# Designing a nanobody against a P-II family regulatory protein: notes by variant

The target is a bacterial protein of the nitrogen regulatory protein P-II family.

Target sequence: MTLPKHPRTLLVIIAEAALEKSLARDVRRLGAHGYTVYDVRGAGHSGIREGSWEADRSIEMKVICEAEVADRIAAHVLAEYGANFGLSLFFAAVDVLRPGKY

Starting nanobody, numbered sequentially along the chain: QVQLVESGGGLVQPGGSLRLSCAASRSISDAILLGWYRQAPGKERESVASHFIGGFLYYADSVKGRFTISRDNAKNTVYLQMNSLKPEDTAVYYCTTLLRGSTPFSWGQGTQVTVSS

Structure prediction before any mutation:
Amino acid sequence: MTLPKHPRTLLVIIAEAALEKSLARDVRRLGAHGYTVYDVRGAGHSGIREGSWEADRSIEMKVICEAEVADRIAAHVLAEYGANFGLSLFFAAVDVLRPGKY
Amino acid sequence: QVQLVESGGGLVQPGGSLRLSCAASRSISDAILLGWYRQAPGKERESVASHFIGGFLYYADSVKGRFTISRDNAKNTVYLQMNSLKPEDTAVYYCTTLLRGSTPFSWGQGTQVTVSS
């Protein structure tokens, strides 16, 4: 017996912490049902700062949603913030057990 | 590569209307994103309205109900109808598109909109 799995897209956005409020608003407006955010520090990223300044902090936001929704969010985020802010996005295929939640 | 040319900007009194046009040098029928963005002096560029593939529409709260994005695929043109204009709408308006494939975003040079008495 296997658990009933449903495919979804995981969109991961790594960004300056100053963008958290804006990104949270954007993902909801563009069709996400929810998101998770936490503070991050990177290894292997040239120039990563761990100083006392709040503006130097980074966050990781995870959004699990339908592929079409993830594409809208990624396109919007790149257009809105890509020129002026440090930003990384990537996608992963995931399975969820409760598809109505995502 | 897509060339985008905005037009239709100008000086208008508060409460007035303008219609911006953005002519694309090639087909926009299957664009992932067709958007209008604006930048006021000393401020970050912000989204105004976007038309996504599949028909999803986005409007910034500050313009919702007053601005309408539309497209004419036969003319490769995107429009922004701006009604009930306010001084806060003063900015350079840019159109942008992201076409299917690995093409980077294309941006126009912008058209100035000034709302002043």

Structures and outcomes here are all computed: each verdict reflects how a structure prediction model sees the interface, and none was measured in a laboratory.

## CDR2 against target Leu30, Arg72 and His76

The first variant carried Phe52Trp, a single mutation in CDR2 of the starting design, which was the current lead. It is predicted to be strongly deleterious, so the lead stayed. Phe52 had rested against target Leu30, Arg72 and His76. With Trp52, the model no longer settled on a way for the two proteins to dock. Both side chains are aromatic, so the larger size of tryptophan may be the problem.

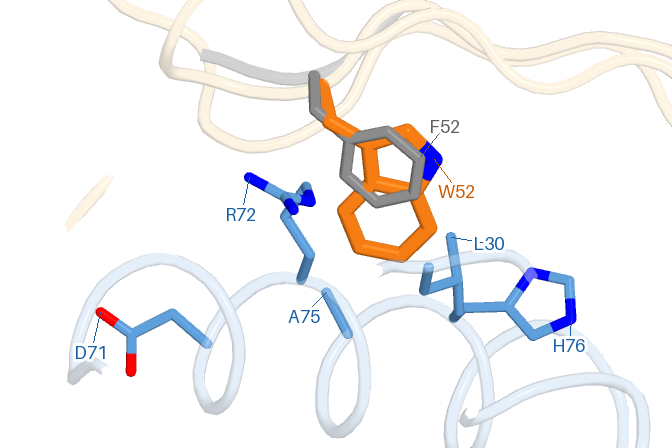
Close-up of Phe52Trp laid onto the earlier pose, with the old side chain gray, the new one orange and target Leu30, Asp71, Arg72, Ala75 and His76 blue. Each close-up shows one of several predicted models, with close polar atoms joined by dashes; the text counts only contacts that most of the models share.

The next variant combined Phe52Tyr + Ile53Phe + Phe56Tyr in CDR2 with Phe105Ile in CDR3. Predicted affinity decreased, and the current lead was kept. In the lead, Phe52 and Phe56 both covered target Leu30 and Arg72, Phe105 lay on Ala75, Leu78 and Ala79, and Ile53 had no lasting contact. The model gave no dependable arrangement for the replacements. The two tyrosines put hydroxyl groups where the lead had purely nonpolar rings, a possible cost, but four mutations came together and none can be blamed alone.

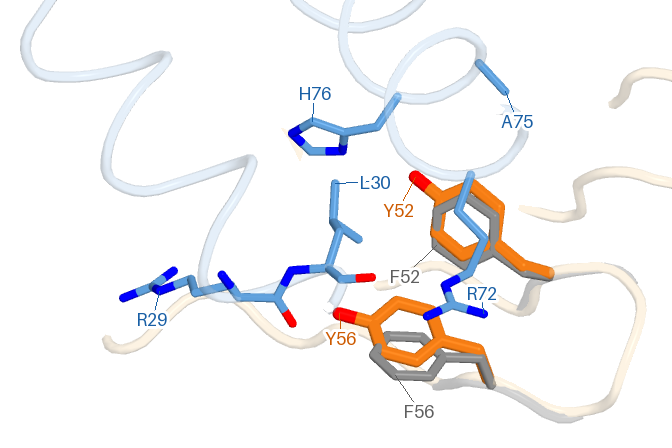
Close-up of Phe52Tyr and Phe56Tyr laid onto the earlier pose, with target Arg29, Leu30, Arg72, Ala75 and His76.

## Position 58 and target Arg29

A variant spanning all three CDRs carried Leu33Arg + Tyr58Gly + Leu98Phe + Phe105Met. The calculation strongly disfavored it, leaving the current lead in place. Leu33 had sat on target Ala75, while Tyr58 had hydrogen-bonded to Arg29 and lain against Arg29, Leu30 and His76. Leu98 only grazed Ala75. None of the new contacts could be read with confidence. Glycine has no side chain to replace what Tyr58 offered, and Arg33 brings charge to a nonpolar contact; either could have contributed.

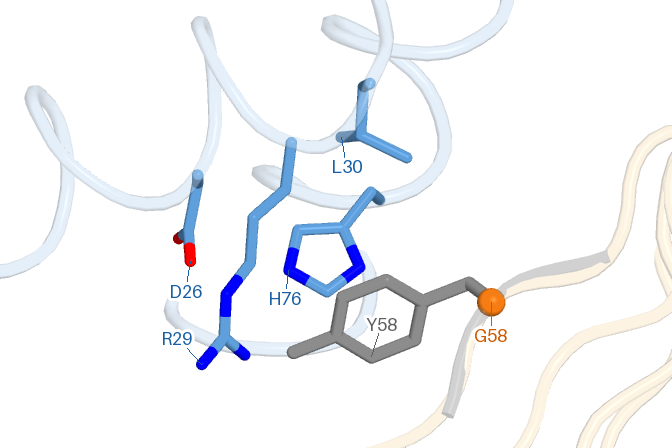
Close-up of Tyr58Gly laid onto the earlier pose, with target Asp26, Arg29, Leu30 and His76.

Position 58 changed again in Tyr58Asp + Phe105Val, pairing CDR2 with CDR3. This variant is predicted to boost binding, and it became the current lead. Asp58 formed a salt bridge with target Arg29 and still touched Leu30, though the contact with His76 was gone. Binder Asp61, which had held the salt bridge to Arg29 before, lost it. Val105 kept Leu78 and Ala79 but gave up Ala75, which Leu98 now covered more fully. Tyr37, in the framework, gained a hydrogen bond to Glu80. An acidic side chain suits the positive charge of Arg29, but the pair was tested together, so the gain cannot be divided between them.

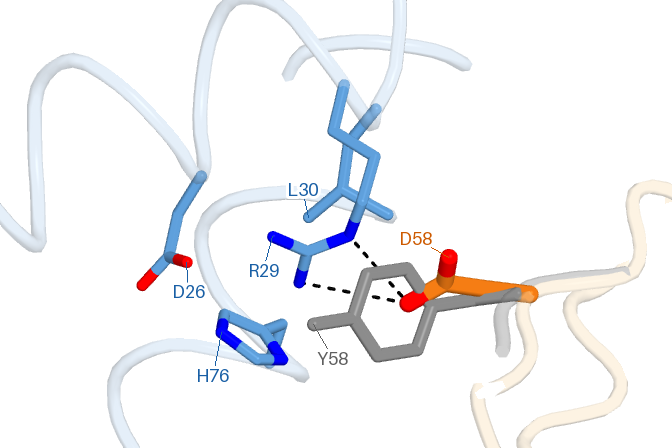
Close-up of Tyr58Asp, with target Asp26, Arg29, Leu30 and His76.

## CDR3 at positions 99 and 102

Leu99Arg was tried by itself in CDR3. The predicted effect was neutral, and the current lead did not change. Neither leucine nor arginine had a steady contact with the target, which probably explains why so large a change in chemistry made so little difference.

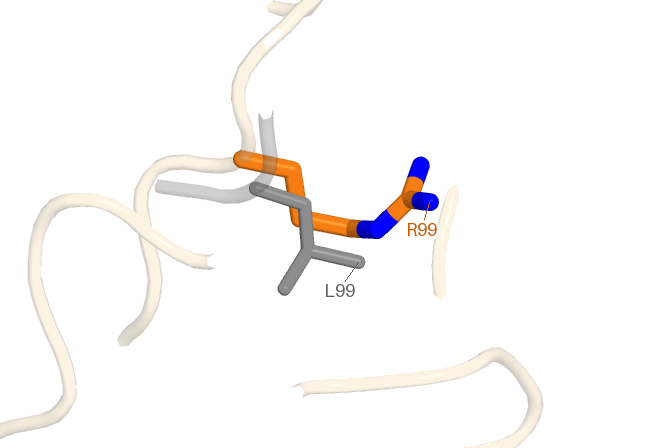
Close-up of Leu99Arg, with no target residue close enough to be drawn.

Ser102Glu, also in CDR3, was another single mutation. It too left predicted affinity about where it was, and was not carried forward. Position 102 had no steady target contact before or after, so the added negative charge apparently met nothing that strongly helped or opposed it.

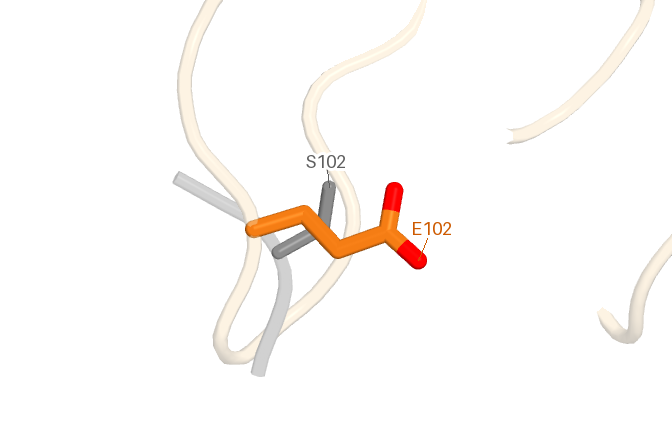
Close-up of Ser102Glu, with no target residue close enough to be drawn.

## CDR1, CDR2 and CDR3 around target Ala75

The next variant joined Phe56Ser in CDR2 to Leu98Tyr in CDR3. The predicted effect was strongly negative, and the current lead remained. Phe56 had covered target Leu30 and Arg72; Leu98 had rested on Ala75. Afterward the predicted docking was too uncertain to assign contacts. Serine is small and polar, a poor substitute for a broad nonpolar ring, though Leu98Tyr may share the blame.

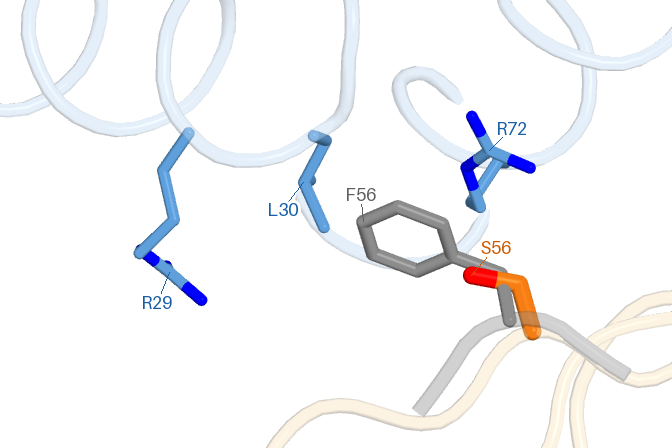
Close-up of Phe56Ser, with target Arg29, Leu30 and Arg72.

In CDR1, Ile32Lys + Leu33Met were introduced together. They are predicted to diminish binding severely, so neither was kept. Ile32 had made light contact with target Asp71 and Ala75, and Leu33 had sat on Ala75. No reliable new contacts emerged. Lysine might have been expected to suit the acidic Asp71, yet the variant gave no sign of such a benefit. Its contacts do not show which mutation did the harm.

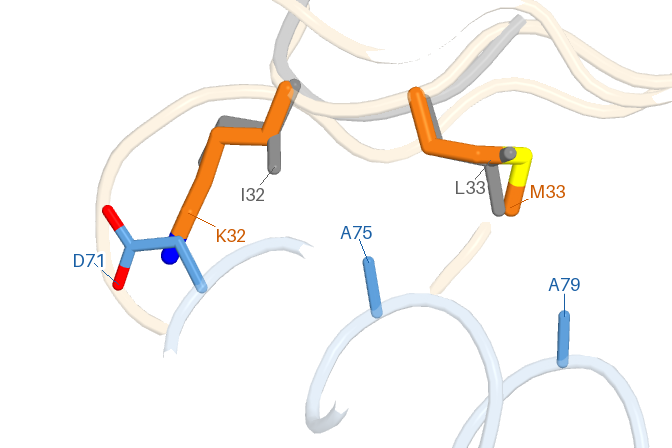
Close-up of Ile32Lys and Leu33Met laid onto the earlier pose, with target Asp71, Ala75 and Ala79.

Ile32Tyr in CDR1 was then paired with Gly54Ser in CDR2. The calculation disfavored the pair by a wide margin, and the current lead stood. Ile32 lightly touched target Asp71 and Ala75, while Gly54 brushed Glu68. The variant had no trustworthy pose. Both new side chains are larger and more polar than the old ones, which may fit poorly here, but their effects cannot be separated.

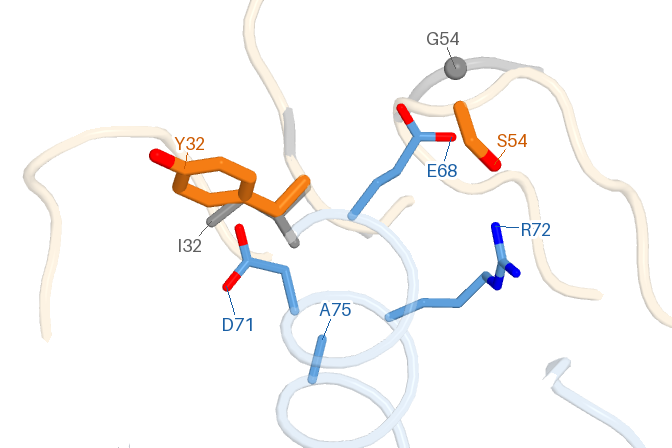
Close-up of Ile32Tyr and Gly54Ser laid onto the earlier pose, with target Glu68, Asp71, Arg72 and Ala75.

CDR2 came next, with Phe52Val + Ile53Phe. Predicted affinity fell sharply, and the current lead was retained. Phe52 still spanned target Leu30, Arg72 and His76 in the lead, while Ile53 had a slight contact with Glu68. Valine is nonpolar but much smaller than phenylalanine, so it probably covers less of that surface. Ile53Phe may also have contributed to the loss of a clear docking solution.

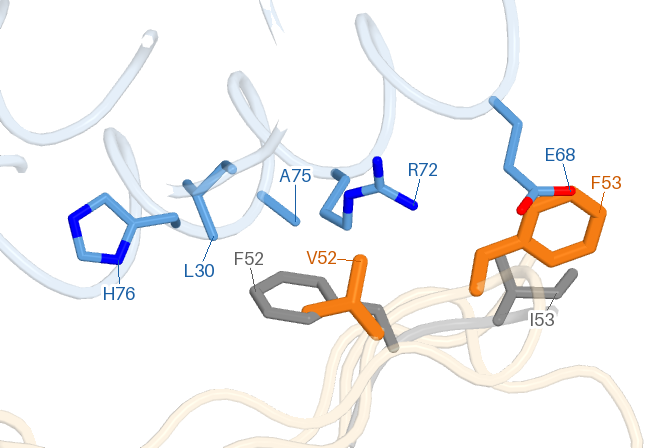
Close-up of Phe52Val and Ile53Phe laid onto the earlier pose, with target Leu30, Glu68, Arg72, Ala75 and His76.

Phe52Val appeared again, this time with Leu33Ile in CDR1. The pair is predicted to be highly deleterious; the current lead stayed. Leu33 had rested on target Ala75 and Phe52 on Leu30, Arg72 and His76, and neither set of contacts could be confirmed afterward. The smaller Val52 is again a plausible cause. Isoleucine is close to leucine in size and polarity, and its own effect remains unknown.

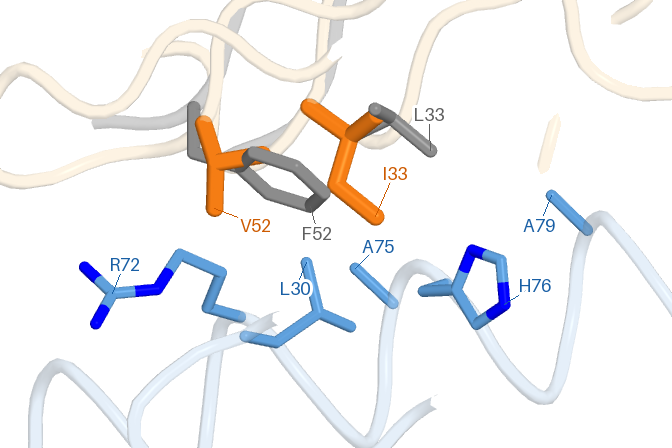
Close-up of Phe52Val and Leu33Ile laid onto the earlier pose, with target Leu30, Arg72, Ala75, His76 and Ala79.

Leu98Glu tested one CDR3 position alone. Its predicted effect was strongly negative, and the current lead was unchanged. Leu98 had lain against target Ala75, a small nonpolar residue. Glutamate puts a negative charge there in place of a nonpolar side chain, which likely accounts for the loss of a confident interface. Here the result belongs to one mutation.

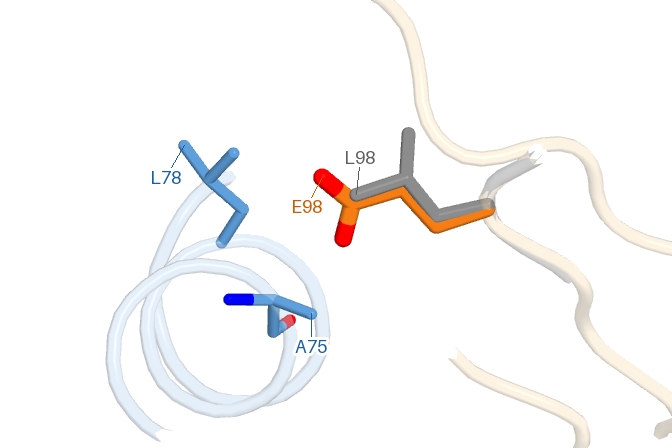
Close-up of Leu98Glu laid onto the earlier pose, with target Ala75 and Leu78.

## CDR2 and its neighboring loops

Four CDR2 mutations were combined in Phe52Tyr + Ile53Thr + Gly54Leu + Phe56Asn. The variant is predicted to bind far more weakly, and it was dropped. It altered both phenylalanines that had covered target Leu30 and Arg72, along with Ile53 and Gly54, which had only slight contact with Glu68. The model found no stable replacement interface. Greater polarity at 52 and 56 may have hurt, but the group cannot be untangled.

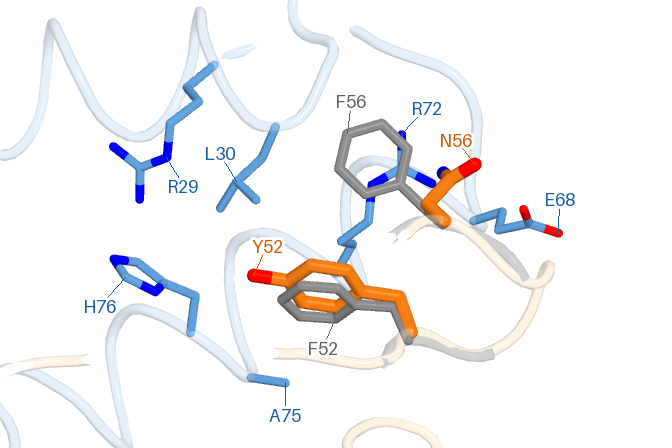
Close-up of Phe52Tyr and Phe56Asn laid onto the earlier pose, with target Arg29, Leu30, Glu68, Arg72, Ala75 and His76.

Phe52Gln + Ile53Gly followed in the same loop. The calculation strongly disfavored this variant as well, so the current lead held its place. The contacts of Phe52 with target Leu30, Arg72 and His76 were no longer reliably predicted, nor was the light touch of Ile53 on Glu68. Glutamine lacks the nonpolar ring of phenylalanine, a likely handicap, although Ile53Gly could have added to it.

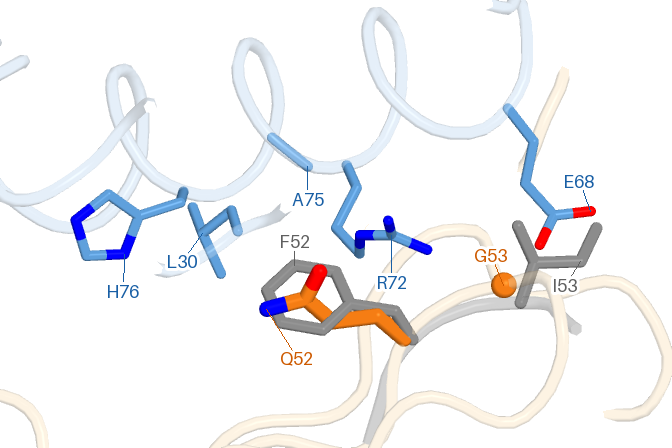
Close-up of Phe52Gln and Ile53Gly laid onto the earlier pose, with target Leu30, Glu68, Arg72, Ala75 and His76.

A broader variant held Ile32Ala + Phe56Asp + Leu98Thr + Val105Trp, touching all three CDRs. Predicted affinity decreased greatly, and none of the four was carried forward. In the lead, Phe56 met target Leu30 and Arg72, Leu98 met Ala75, and Val105 met Leu78 and Ala79, with a lesser contact from Ile32 to Asp71 and Ala75. No dependable pose remained. Several nonpolar contacts were shrunk, made polar or enlarged at once, so no single cause can be named.

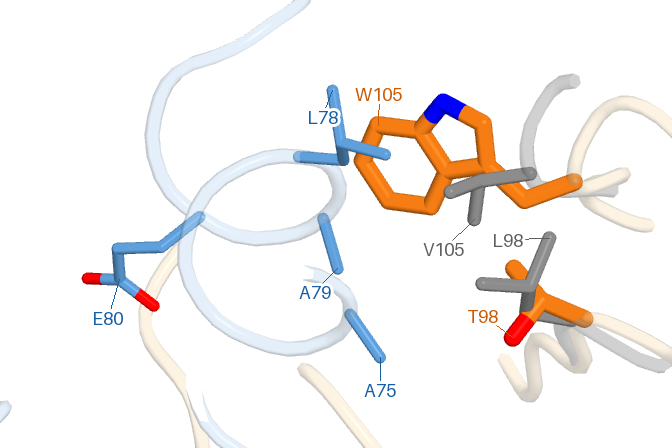
Close-up of Val105Trp and Leu98Thr laid onto the earlier pose, with target Ala75, Leu78, Ala79 and Glu80.

Position 58 returned in Leu33Tyr + Ile53Ser + Asp58Tyr + Arg100Lys. This combination is predicted to be strongly deleterious, and the current lead was kept. Asp58 had supplied the salt bridge to target Arg29, and Leu33 the contact with Ala75; Arg100 had no steady contact. Tyrosine cannot replace the negative charge of Asp58, which may matter, but three other mutations accompanied it.

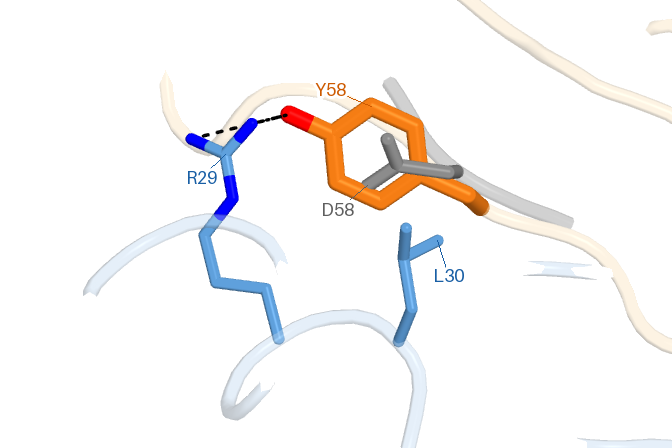
Close-up of Asp58Tyr, with target Arg29 and Leu30.

## Gly54 and target Glu68

Gly54Phe was made alone in CDR2. Its predicted effect was negative, and the current lead was not replaced. Unlike the glycine, which had grazed target Glu68, Phe54 lay firmly against it. The extra contact did not pay, perhaps because a nonpolar ring is a poor partner for a charged carboxylate.

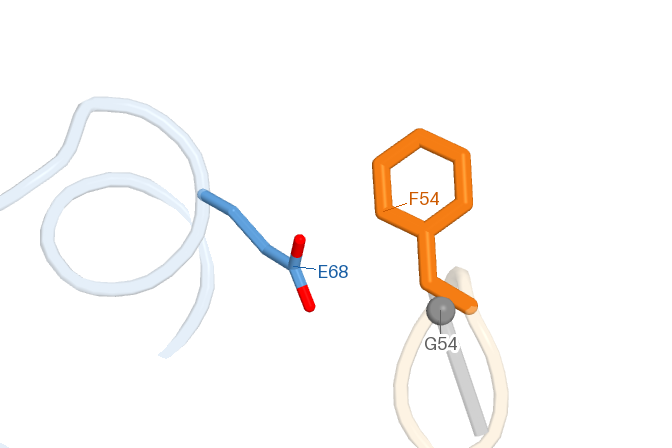
Close-up of Gly54Phe, with target Glu68.

## The far part of CDR3 and position 53

Pro104Arg was a single mutation in CDR3. It is predicted to be beneficial, and this variant became the current lead. Neither proline nor arginine had a steady contact with the target, so the contacts do not explain the improvement.

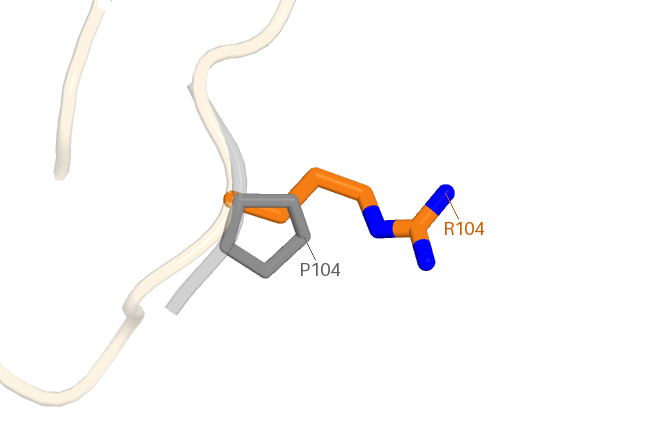
Close-up of Pro104Arg, with no target residue close enough to be drawn.

The next variant kept Arg104 and added Ile53Leu in CDR2 with Leu99Arg + Ser102Glu + Thr103Ser in CDR3. The calculation favored it, and it became the current lead. Leu53 kept only a slight contact with target Glu68, and Ser103 a slight one with Leu78. Arg99 and Glu102 still reached nothing steadily. Those two had each been neutral alone in an earlier lead, so the gain may come from the other mutations or from the combination; the contacts do not say.

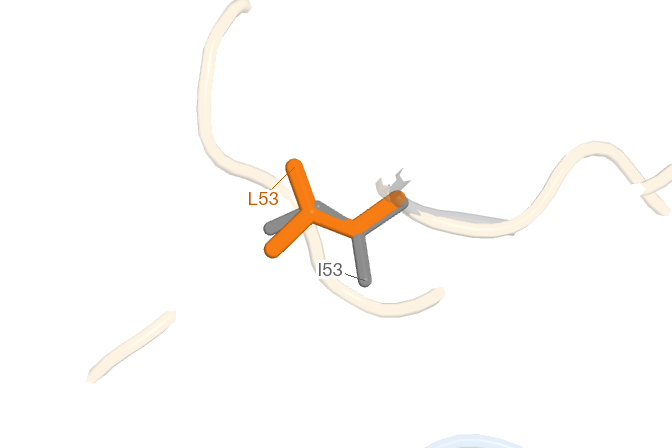
Close-up of Ile53Leu, with no target residue close enough to be drawn.

## The final design

That last variant is the overall best, and its predicted affinity is far above that of the starting design. Its interface is confidently predicted.

Final nanobody sequence: QVQLVESGGGLVQPGGSLRLSCAASRSISDAILLGWYRQAPGKERESVASHFLGGFLDYADSVKGRFTISRDNAKNTVYLQMNSLKPEDTAVYYCTTLRRGESRVSWGQGTQVTVSS

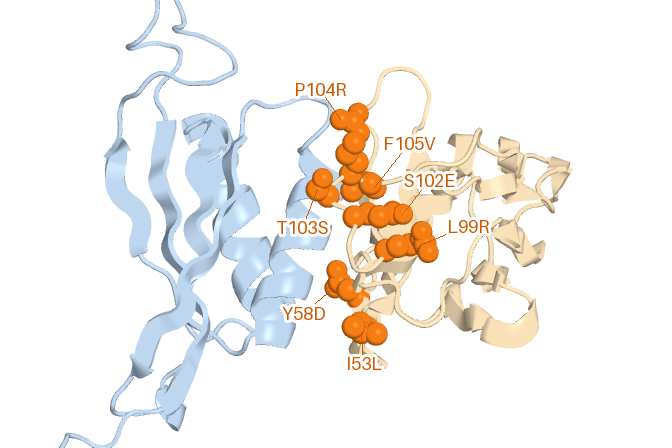
The whole final complex, with the target pale blue, the binder pale orange and the side chains that differ from the start shown as orange spheres.

## What this target wants from a binder

The predictions favor a nonpolar surface laid over the target's helices, with charge placed at the edge. Phe52 and Phe56 cover target Leu30 and Arg72, and Phe52 also reaches His76. At 52, even tryptophan alone was strongly disfavored, and variants with tyrosine, valine or glutamine there also fared poorly. No replacement at 56 appeared in a successful variant, though each was tested in company.

Leu33 and Leu98 rest on target Ala75. Leucine is the safest choice at both; the clearest warning is against a negative charge at 98. Ile32, beside Asp71, is also best left alone, with less certainty because its mutations were never isolated. At 105, valine is compatible with Leu78 and Ala79, while variants with isoleucine, methionine or tryptophan there did worse, always alongside other mutations.

Position 58 favors an acidic side chain facing target Arg29, although Asp58 arrived together with Val105. Framework residues Tyr37, Ser47 and Trp107 complete the contacts around Ala79 and Glu80, with Ser47 using its backbone to hydrogen-bond to Glu80; none of the three was tested. Gly54 should stay small, since a phenylalanine beside Glu68 was unfavorable.

Positions 99 and 102 tolerate charge, and Arg104 is predicted to help for reasons the contacts leave open. New contact alone is therefore a weak guide: the predictions favor keeping the nonpolar core intact and matching charge where the target offers it.